Editing a nanobody against a ketohydroxyglutarate aldolase

The target, ketohydroxyglutarate aldolase from Mycobacteriales (possibly a single domain of it): MPDITLTVADDHLANIAAVADAARAAGMRVDQVLDQVGVICGSASDDCASTLRDLDGVDAVEAAATFRLPPPDSRVQ

The starting nanobody: QVQLVETGGGLVQPGGSLRLSCTASGFTFELYLMTWYRQAPGKQRELVAVILARSGRANYTDSVRGRFTISRDNTKNMVYLQMNSLKPEDTAVYYCNVLGNSSWGQGTQVTVSS

In silico complex, binder last:
Amino acid sequence: MPDITLTVADDHLANIAAVADAARAAGMRVDQVLDQVGVICGSASDDCASTLRDLDGVDAVEAAATFRLPPPDSRVQ
Amino acid sequence: QVQLVETGGGLVQPGGSLRLSCTASGFTFELYLMTWYRQAPGKQRELVAVILARSGRANYTDSVRGRFTISRDNTKNMVYLQMNSLKPEDTAVYYCNVLGNSSWGQGTQVTVSS
């Protein structure tokens, strides 16, 4: 599943846990919640991304970019 | 290796402005969201701002919203933090980073004092 980042609306920042729960229920794998800056990071299918854009408290959905560096290549370590 | 070099800090009076710069290398910069953190003496490092990779959409903590602006230039592998209306509580070492990276730069000291 491609990486996806949600930006949470200002009026939902205090309740970002509920936004993250709704995103999980819609099929997003939530990997990290940056609650101080209102961003939810994870992965979701393209179909799920459309649903995520329509959730209450989601201002923006950015797909096909990433949020976390992969671990160092284990075959060289 | 990821390398992050923060510059632009300094001593300013309350109400002043500074523009911080971060030069990033060692990863495909334009694919990753970027963050600014700060660490005041004796405190834990705290997240300040984030900017998304493609849209350039930004978000901020409540304490800096409306005063700080994060931006990026993907052609130069740079992230910026424009800090306006600075307050003594903004005094800290400022760091940029990318999620998943445990190697921090030196940071750049910002001191707001009358």
């Amino acid at each position: 599943m491609p990486d996806i980042t949600l930006t949470v609306a200002d009026d939902h920042l205090a309740n970002i846990a509920a936004v993250a729960d709704a995103a999980r229920a819609a099929g997003m794998r939530v990997d990290q919640v940056l609650d101080q800056v209102g961003v939810i990071c994870g992965s979701a299918s393209d179909d799920c991304a459309s649903t995520l854009r329509d959730l209450d408290g989601v201002d923006a959905v950015e797909a096909a970019a990433t949020f976390r560096l992969p671990p160092p290549d284990s075959r060289v370590q | 290796q990821v390398q992050l070099v923060e510059t632009g800090g300094g001593l300013v009076q309350p109400g002043g402005s500074l523009r911080l710069s971060c030069t990033a290398s060692g990863f495909t910069f334009e694919l990753y969201l970027m963050t600014w953190y700060r660490q005041a003496p004796g405190k834990q490092r705290e997240l300040v701002a984030v900017i998304l990779a493609r849209s350039g959409r930004a978000n901020y903590t409540d304490s800096v919203r409306g005063r700080f602006t994060i931006s990026r230039d993907n052609t130069k592998n740079m992230v910026y933090l424009q800090m306006n209306s600075l307050k003594p509580e903004d005094t800290a070492v400022y760091y940029c980073n990318v999620l998943g990276n445990s190697s921090w730069g030196q940071g750049t000291q910002v001191t707001v004092s009358s």

The site combines a strand surface, including target T5, T7, Q32, L34, V39 and E62, with loop residues Q36, V37 and A64 through L69. At the start, the binder's CDR1 and CDR3 form backbone hydrogen bonds with target T66 and L69, CDR2 gathers around target E62, and framework L47 lies against target L34 and V37. Numbering is sequential along each chain, with no antibody scheme. All structures and effects on binding here are computed predictions, not measurements. Edits are to the binder, and each candidate is built on and compared with the baseline, the best design so far.

The first candidate is L52->F + L99->N, and the modelled interface deteriorates sharply. L52 had rested on target T5 and E62, while L99 lay against target F67 and R68 and bonded to the L69 backbone. The candidate has no reliable placement, so the effects of the larger ring and the polar amide cannot be separated.

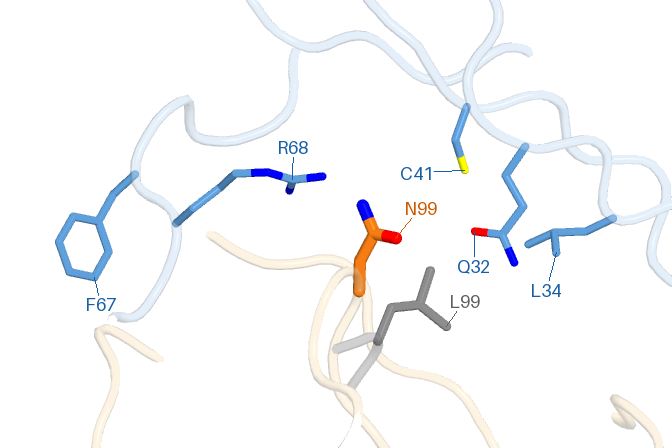
L99->N near target Q32, L34, F67 and R68, with the old side chain gray, the new one orange and target residues blue. In every panel, a dashed line is a polar contact in that particular model; the text counts only contacts that most of the models share.

With A53->P, predicted binding is improved. The alanine backbone had hydrogen-bonded to target E62; proline, which has no amide hydrogen to donate, sits against target A64 instead. Other contacts shift too: binder L31 switches its backbone bond from target T66 to A65, binder Y32 leaves target R68 and gains A65, and binder V2 reaches target F67. The rigid ring may settle CDR2 in a way that suits this new register. P53 enters the baseline.

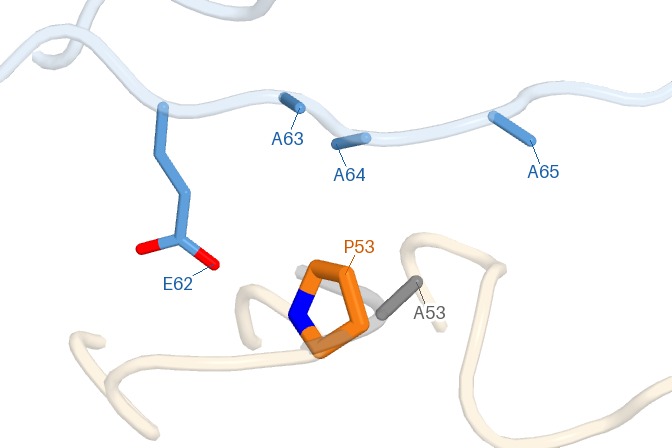
A53->P beside target E62, A63, A64 and A65.

N101->G leaves predicted binding essentially unchanged. The asparagine leaned on target F67 and glycine hardly reaches it, which suggests that this CDR3 contact is dispensable. The baseline keeps N101.

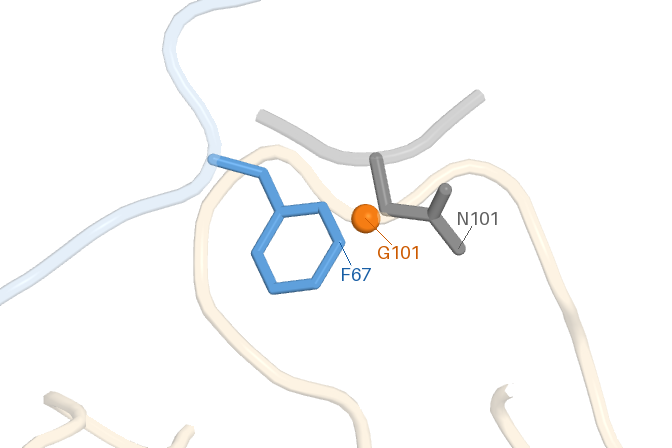
N101->G next to target F67.

For V98->Q + G100->A, the modelled interaction gets weaker. V98 gave target F67 a hydrophobic partner, whereas glutamine only grazes the ring, and A100 merely brushes target Q32 and F67. Binder L99 also loses its backbone bond to target F67. Either edit could be disturbing how CDR3 lies along this loop.

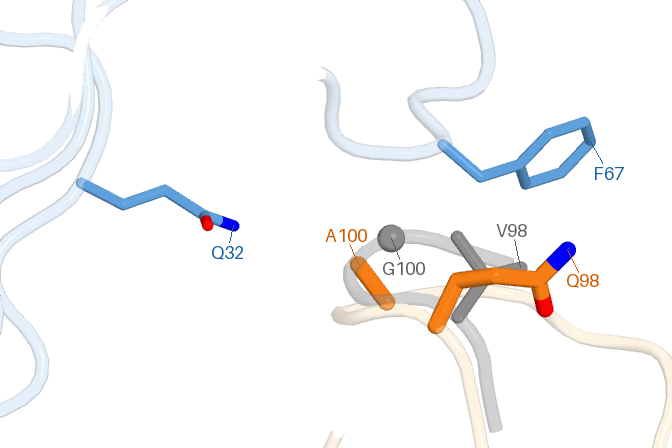
V98->Q and G100->A with target Q32 and F67.

Y32->R + P53->S greatly reduces predicted binding. Binder Y32 had spread across target A65, T66 and F67, and P53 had met target A64. Trading both rings for more flexible, polar side chains plausibly removes support along this stretch, but there is no dependable pose to show it.

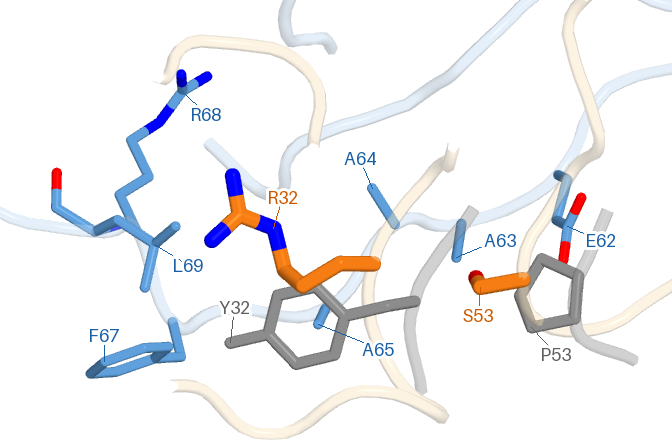
Y32->R and P53->S along target E62 to A65 and F67 to L69.

Next is L31->I + R54->I, for which the modelled interface holds about level. Both positions keep their backbone bonds, 31 to target A65 and 54 to target E62, while the isoleucines add contact with target A65 and A63. These positions seem to work mostly through the main chain, and the charge of R54 appears unnecessary. Neither edit is kept.

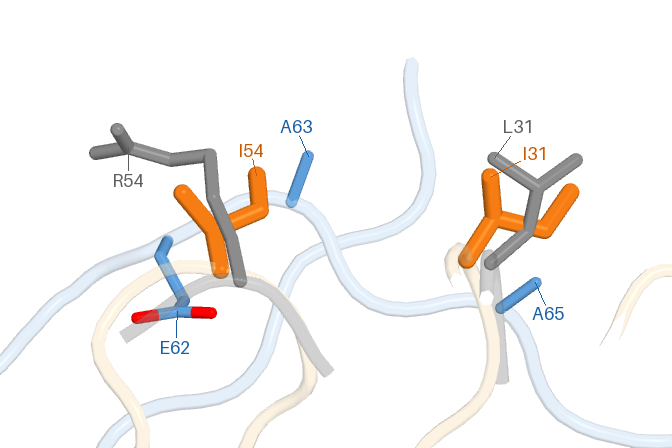
L31->I and R54->I beside target E62, A63 and A65.

Under L31->F + L52->Y + R57->K, the modelled interaction gets much weaker. In the baseline, L31 bonds to the target A65 backbone, L52 touches target T5, T7 and E62, and R57 lies on target T7. No trustworthy pose emerges, leaving it open whether the added bulk or the shorter basic side chain is responsible.

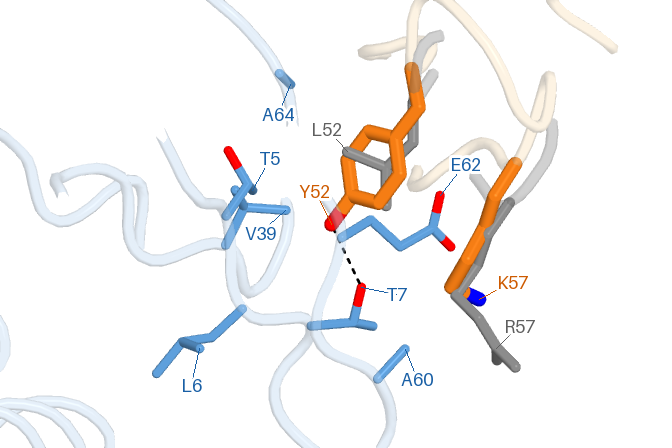
L52->Y and R57->K near target T5, T7, V39 and E62.

Predicted binding is reduced with L33->A + L52->V + S55->N. The smaller residues at 33 and 52 scarcely reach the target strands on which the leucines rested, and N55 does not reproduce the serine's hydrogen bonds to target E62. The binder shifts, with L31 losing its bond to target A65 and Y32 moving to target D3. Several supports go at once, so no single edit can be blamed.

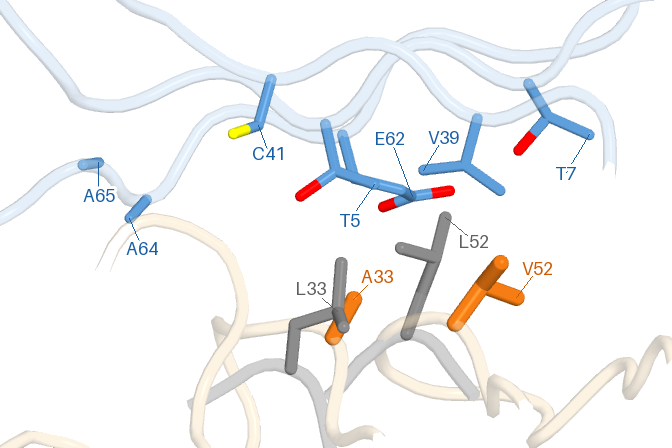
L33->A and L52->V facing target T5, T7, V39, E62 and A65.

N101->H makes no real difference to predicted binding. Histidine lies against target F67 as asparagine did. Together with the glycine result, this points to a tolerant position, and the baseline stands.

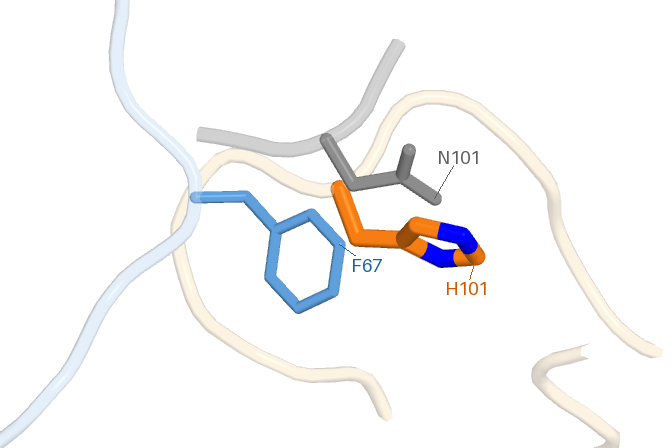
N101->H next to target F67.

L52->F + L99->N returns, now on the P53 baseline, and the modelled interface improves. F52 keeps target T5 and E62 and exchanges T7 for V39, a hydrophobic partner suited to its ring. N99 gives up the leucine's contact with target L34 but hydrogen-bonds to target Q32, retaining the T66 contact and the F67 backbone bond. Binder R57 gains a salt bridge to target E62, while binder R54 lets go of it. Both edits are carried forward and share the credit. Only P53 distinguishes this from the first candidate, so the pair's predicted value depends on the proline, perhaps through the shifted register.

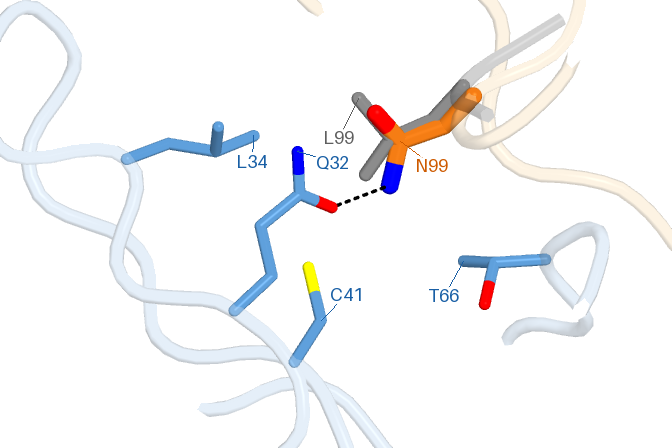
L99->N among target Q32, L34, C41 and T66.

The combination S55->N + N99->T + N101->V makes the modelled interaction far weaker. It alters the side chains that hydrogen-bond to target E62 and Q32, along with one touching target F67. Losing those bonds is a plausible cause, though the pose is too uncertain to check.

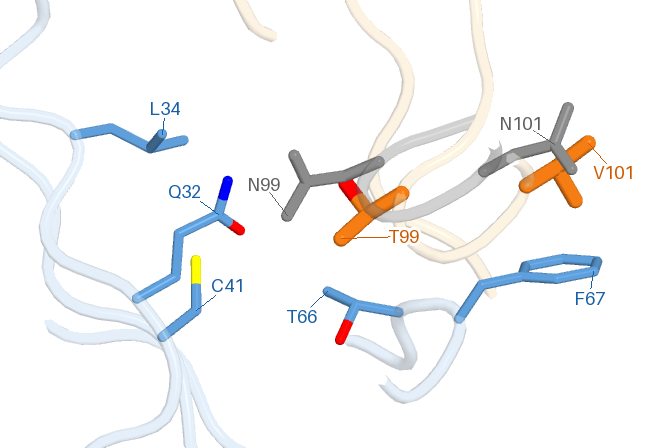
N99->T and N101->V laid onto the baseline pose, near target Q32, L34, T66 and F67.

With L31->D + L33->W + S55->P, predicted binding is heavily reduced. L31 and L33 had both bonded to the target A65 backbone, and S55 to target E62. The edits put a charge and a bulky ring at that backbone pairing and remove the serine hydroxyl. With no credible pose, their separate costs are unknown.

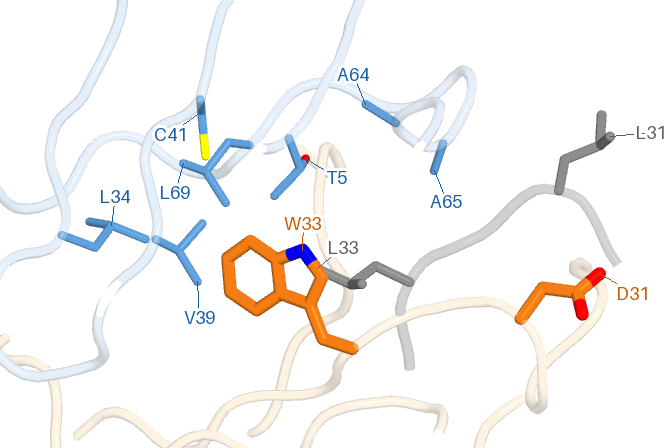
L31->D and L33->W near target T5, V39, A64 and A65.

R57->K + N59->V causes the modelled interface to deteriorate severely. Lysine stays on target T7, but its salt bridge goes to target D59 instead of E62. Valine still touches target V37, yet has no amide to bond to that residue's backbone, and it loses target V39. Binder V50 and F52 also come off target V37 and V39, respectively. Preserving charge or adding hydrophobicity seems a poor substitute for these specific polar bonds.

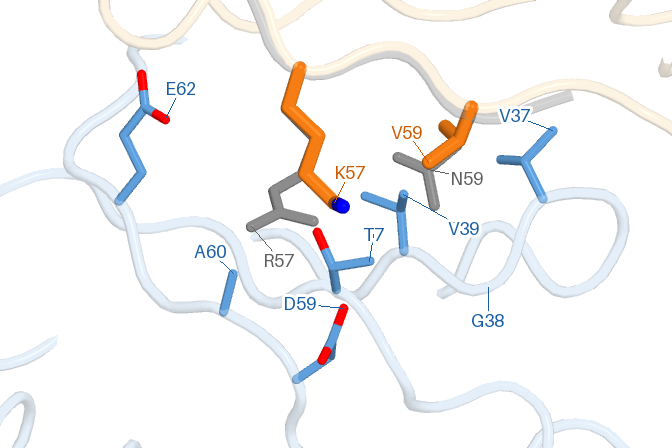
R57->K and N59->V with target T7, V37, V39, D59 and E62.

For R57->F + N99->H + N101->W, predicted binding falls steeply. H99 keeps the asparagine's contacts, including the bond to target Q32, and adds target L34; W101 stays on target F67. F57 still rests on target T7 but cannot form the E62 salt bridge. That loss is the likeliest cause, although it is not isolated, and new backbone bonds from binder R54 and S55 to target E62 do not make up for the decline.

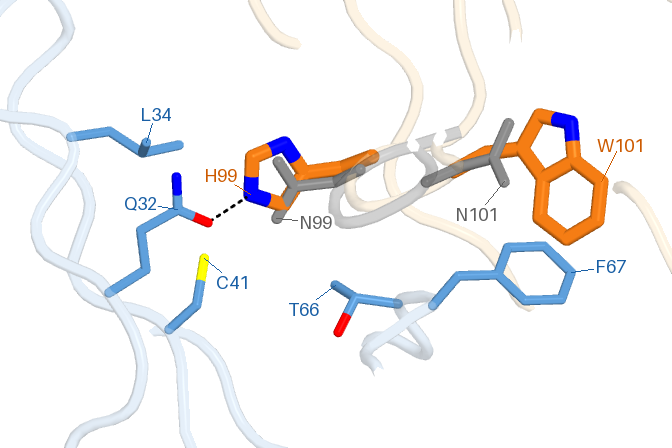
N99->H and N101->W near target Q32, L34, T66 and F67.

The modelled interaction is much weaker with Y32->F + R57->W. F32 keeps the tyrosine's contacts with target A65, T66 and F67. Tryptophan covers target T7 and V39 but gives up the E62 salt bridge, and binder L33 and L47 lose packing too. Suspicion again falls on position 57, since lysine, phenylalanine and tryptophan there all lack this bridge.

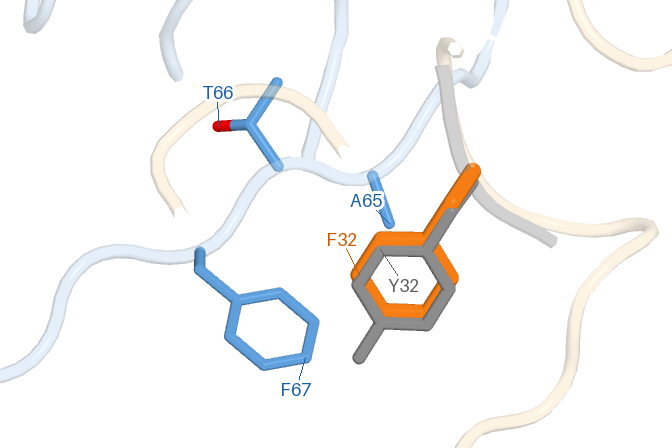
Y32->F against target A65, T66 and F67.

Y32->A + F52->N + G100->N brings a large reduction in predicted binding. A32 leaves target T66 and F67 and only skims A65. N52 hydrogen-bonds to target T5 but loses V39, and N100 makes just glancing contact with target Q32 and F67. Binder N59 also loses its bond to target V37. One new polar bond apparently cannot replace the surface covered by the aromatic rings.

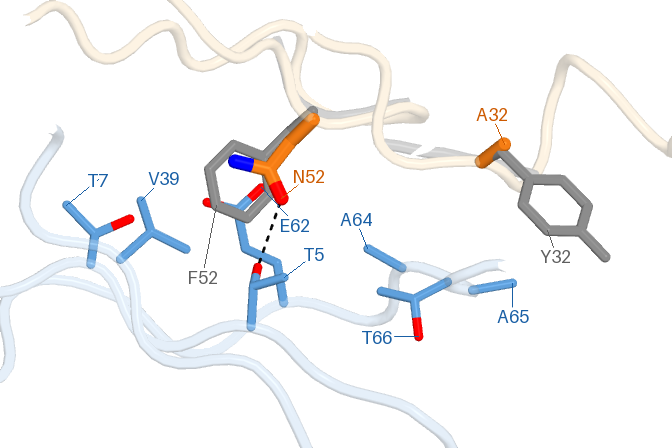
Y32->A and F52->N with target T5, V39, E62, A65 and T66.

With A58->G + N59->Q + S102->D, the modelled interaction gets stronger. Q59 preserves the hydrogen bond to the target V37 backbone and the contact with target V39, though it no longer packs against V37. Binder R57 gains a hydrogen bond to target T7. Positions 58 and 102 have no consistent target contact before or after. The longer amide and flexible glycine may let CDR2 settle better, but the contacts do not identify which edit helps. All three join the baseline.

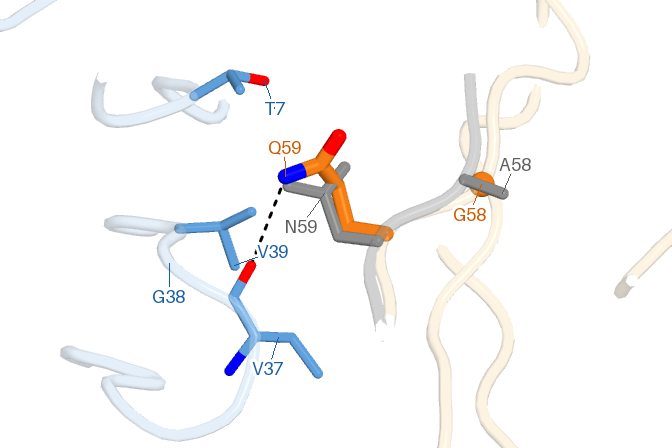
A58->G and N59->Q near target T7, V37, G38 and V39.

The modelled interface deteriorates badly under L33->T + N99->G. Both positions retain their backbone bonds, to target A65 and F67. However, T33 loses target A64, and G99 loses the target Q32 bond and T66 contact. Binder Q59 also releases the target V37 backbone. Main-chain pairing alone appears insufficient without these side chains.

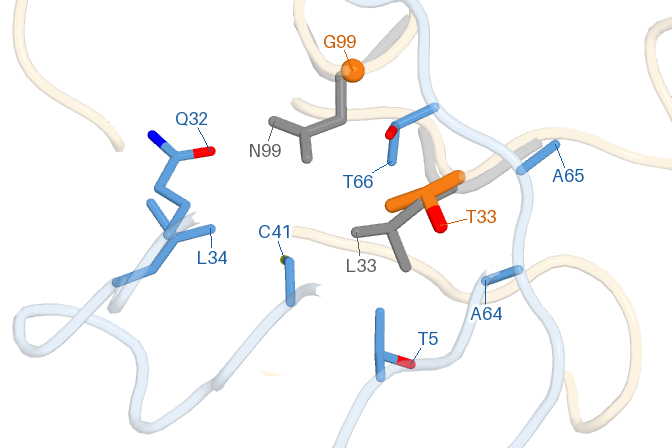
L33->T and N99->G with target Q32, A64, A65 and T66.

S55->M reduces predicted binding. The serine hydroxyl bonded to target E62, while methionine finds no lasting partner, and binder L47 loses target Q36. This lone edit suggests that the carboxylate favors a small hydrogen-bond donor here, in keeping with the earlier asparagine and proline candidates. S55 stays.

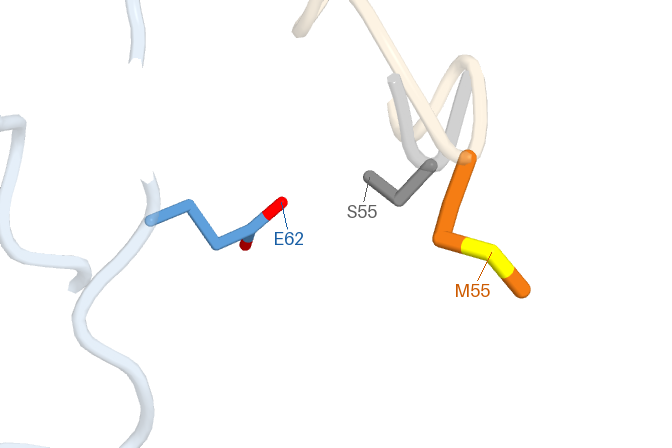
S55->M beside target E62.

The best design overall carries L52->F + A53->P + A58->G + N59->Q + L99->N + S102->D. Its predicted binding is greatly improved over the start, and its interface is modelled with confidence.

Its sequence: QVQLVETGGGLVQPGGSLRLSCTASGFTFELYLMTWYRQAPGKQRELVAVIFPRSGRGQYTDSVRGRFTISRDNTKNMVYLQMNSLKPEDTAVYYCNVNGNDSWGQGTQVTVSS

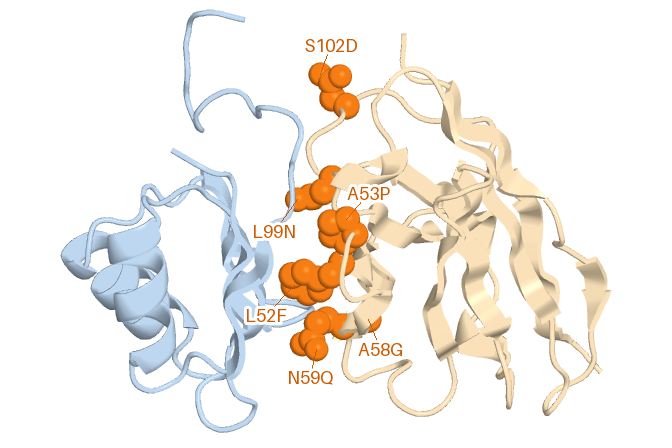
The whole final complex, with the target pale blue, the binder pale orange and side chains that differ from the start as orange spheres.

The predictions favor a binder that pairs with the target backbone at A65 and F67 and supports that pairing with side chains: an aromatic at binder 32 across target A65 to F67, leucine at 33 on target A64, valine at 98 on target F67, and a polar group such as N99 for target Q32. In CDR2 they favor proline at 53, phenylalanine at 52 over target T5 and V39, serine at 55 and arginine at 57 for target E62, and an amide at 59 for the target V37 backbone. Framework L47 and V50 cover the hydrophobic patch around target V37.

Binder 101, and apparently 31 and 54, allow some substitutions with no predicted gain. The predictions disfavor replacing R57 or S55, shrinking 32, 33 or 52, and removing the hydrogen-bonding groups at 59 or 99. Apart from the results at 53, 55 and 101, these preferences are inferred from combined edits, and a combination disfavored in one background can be favored in another.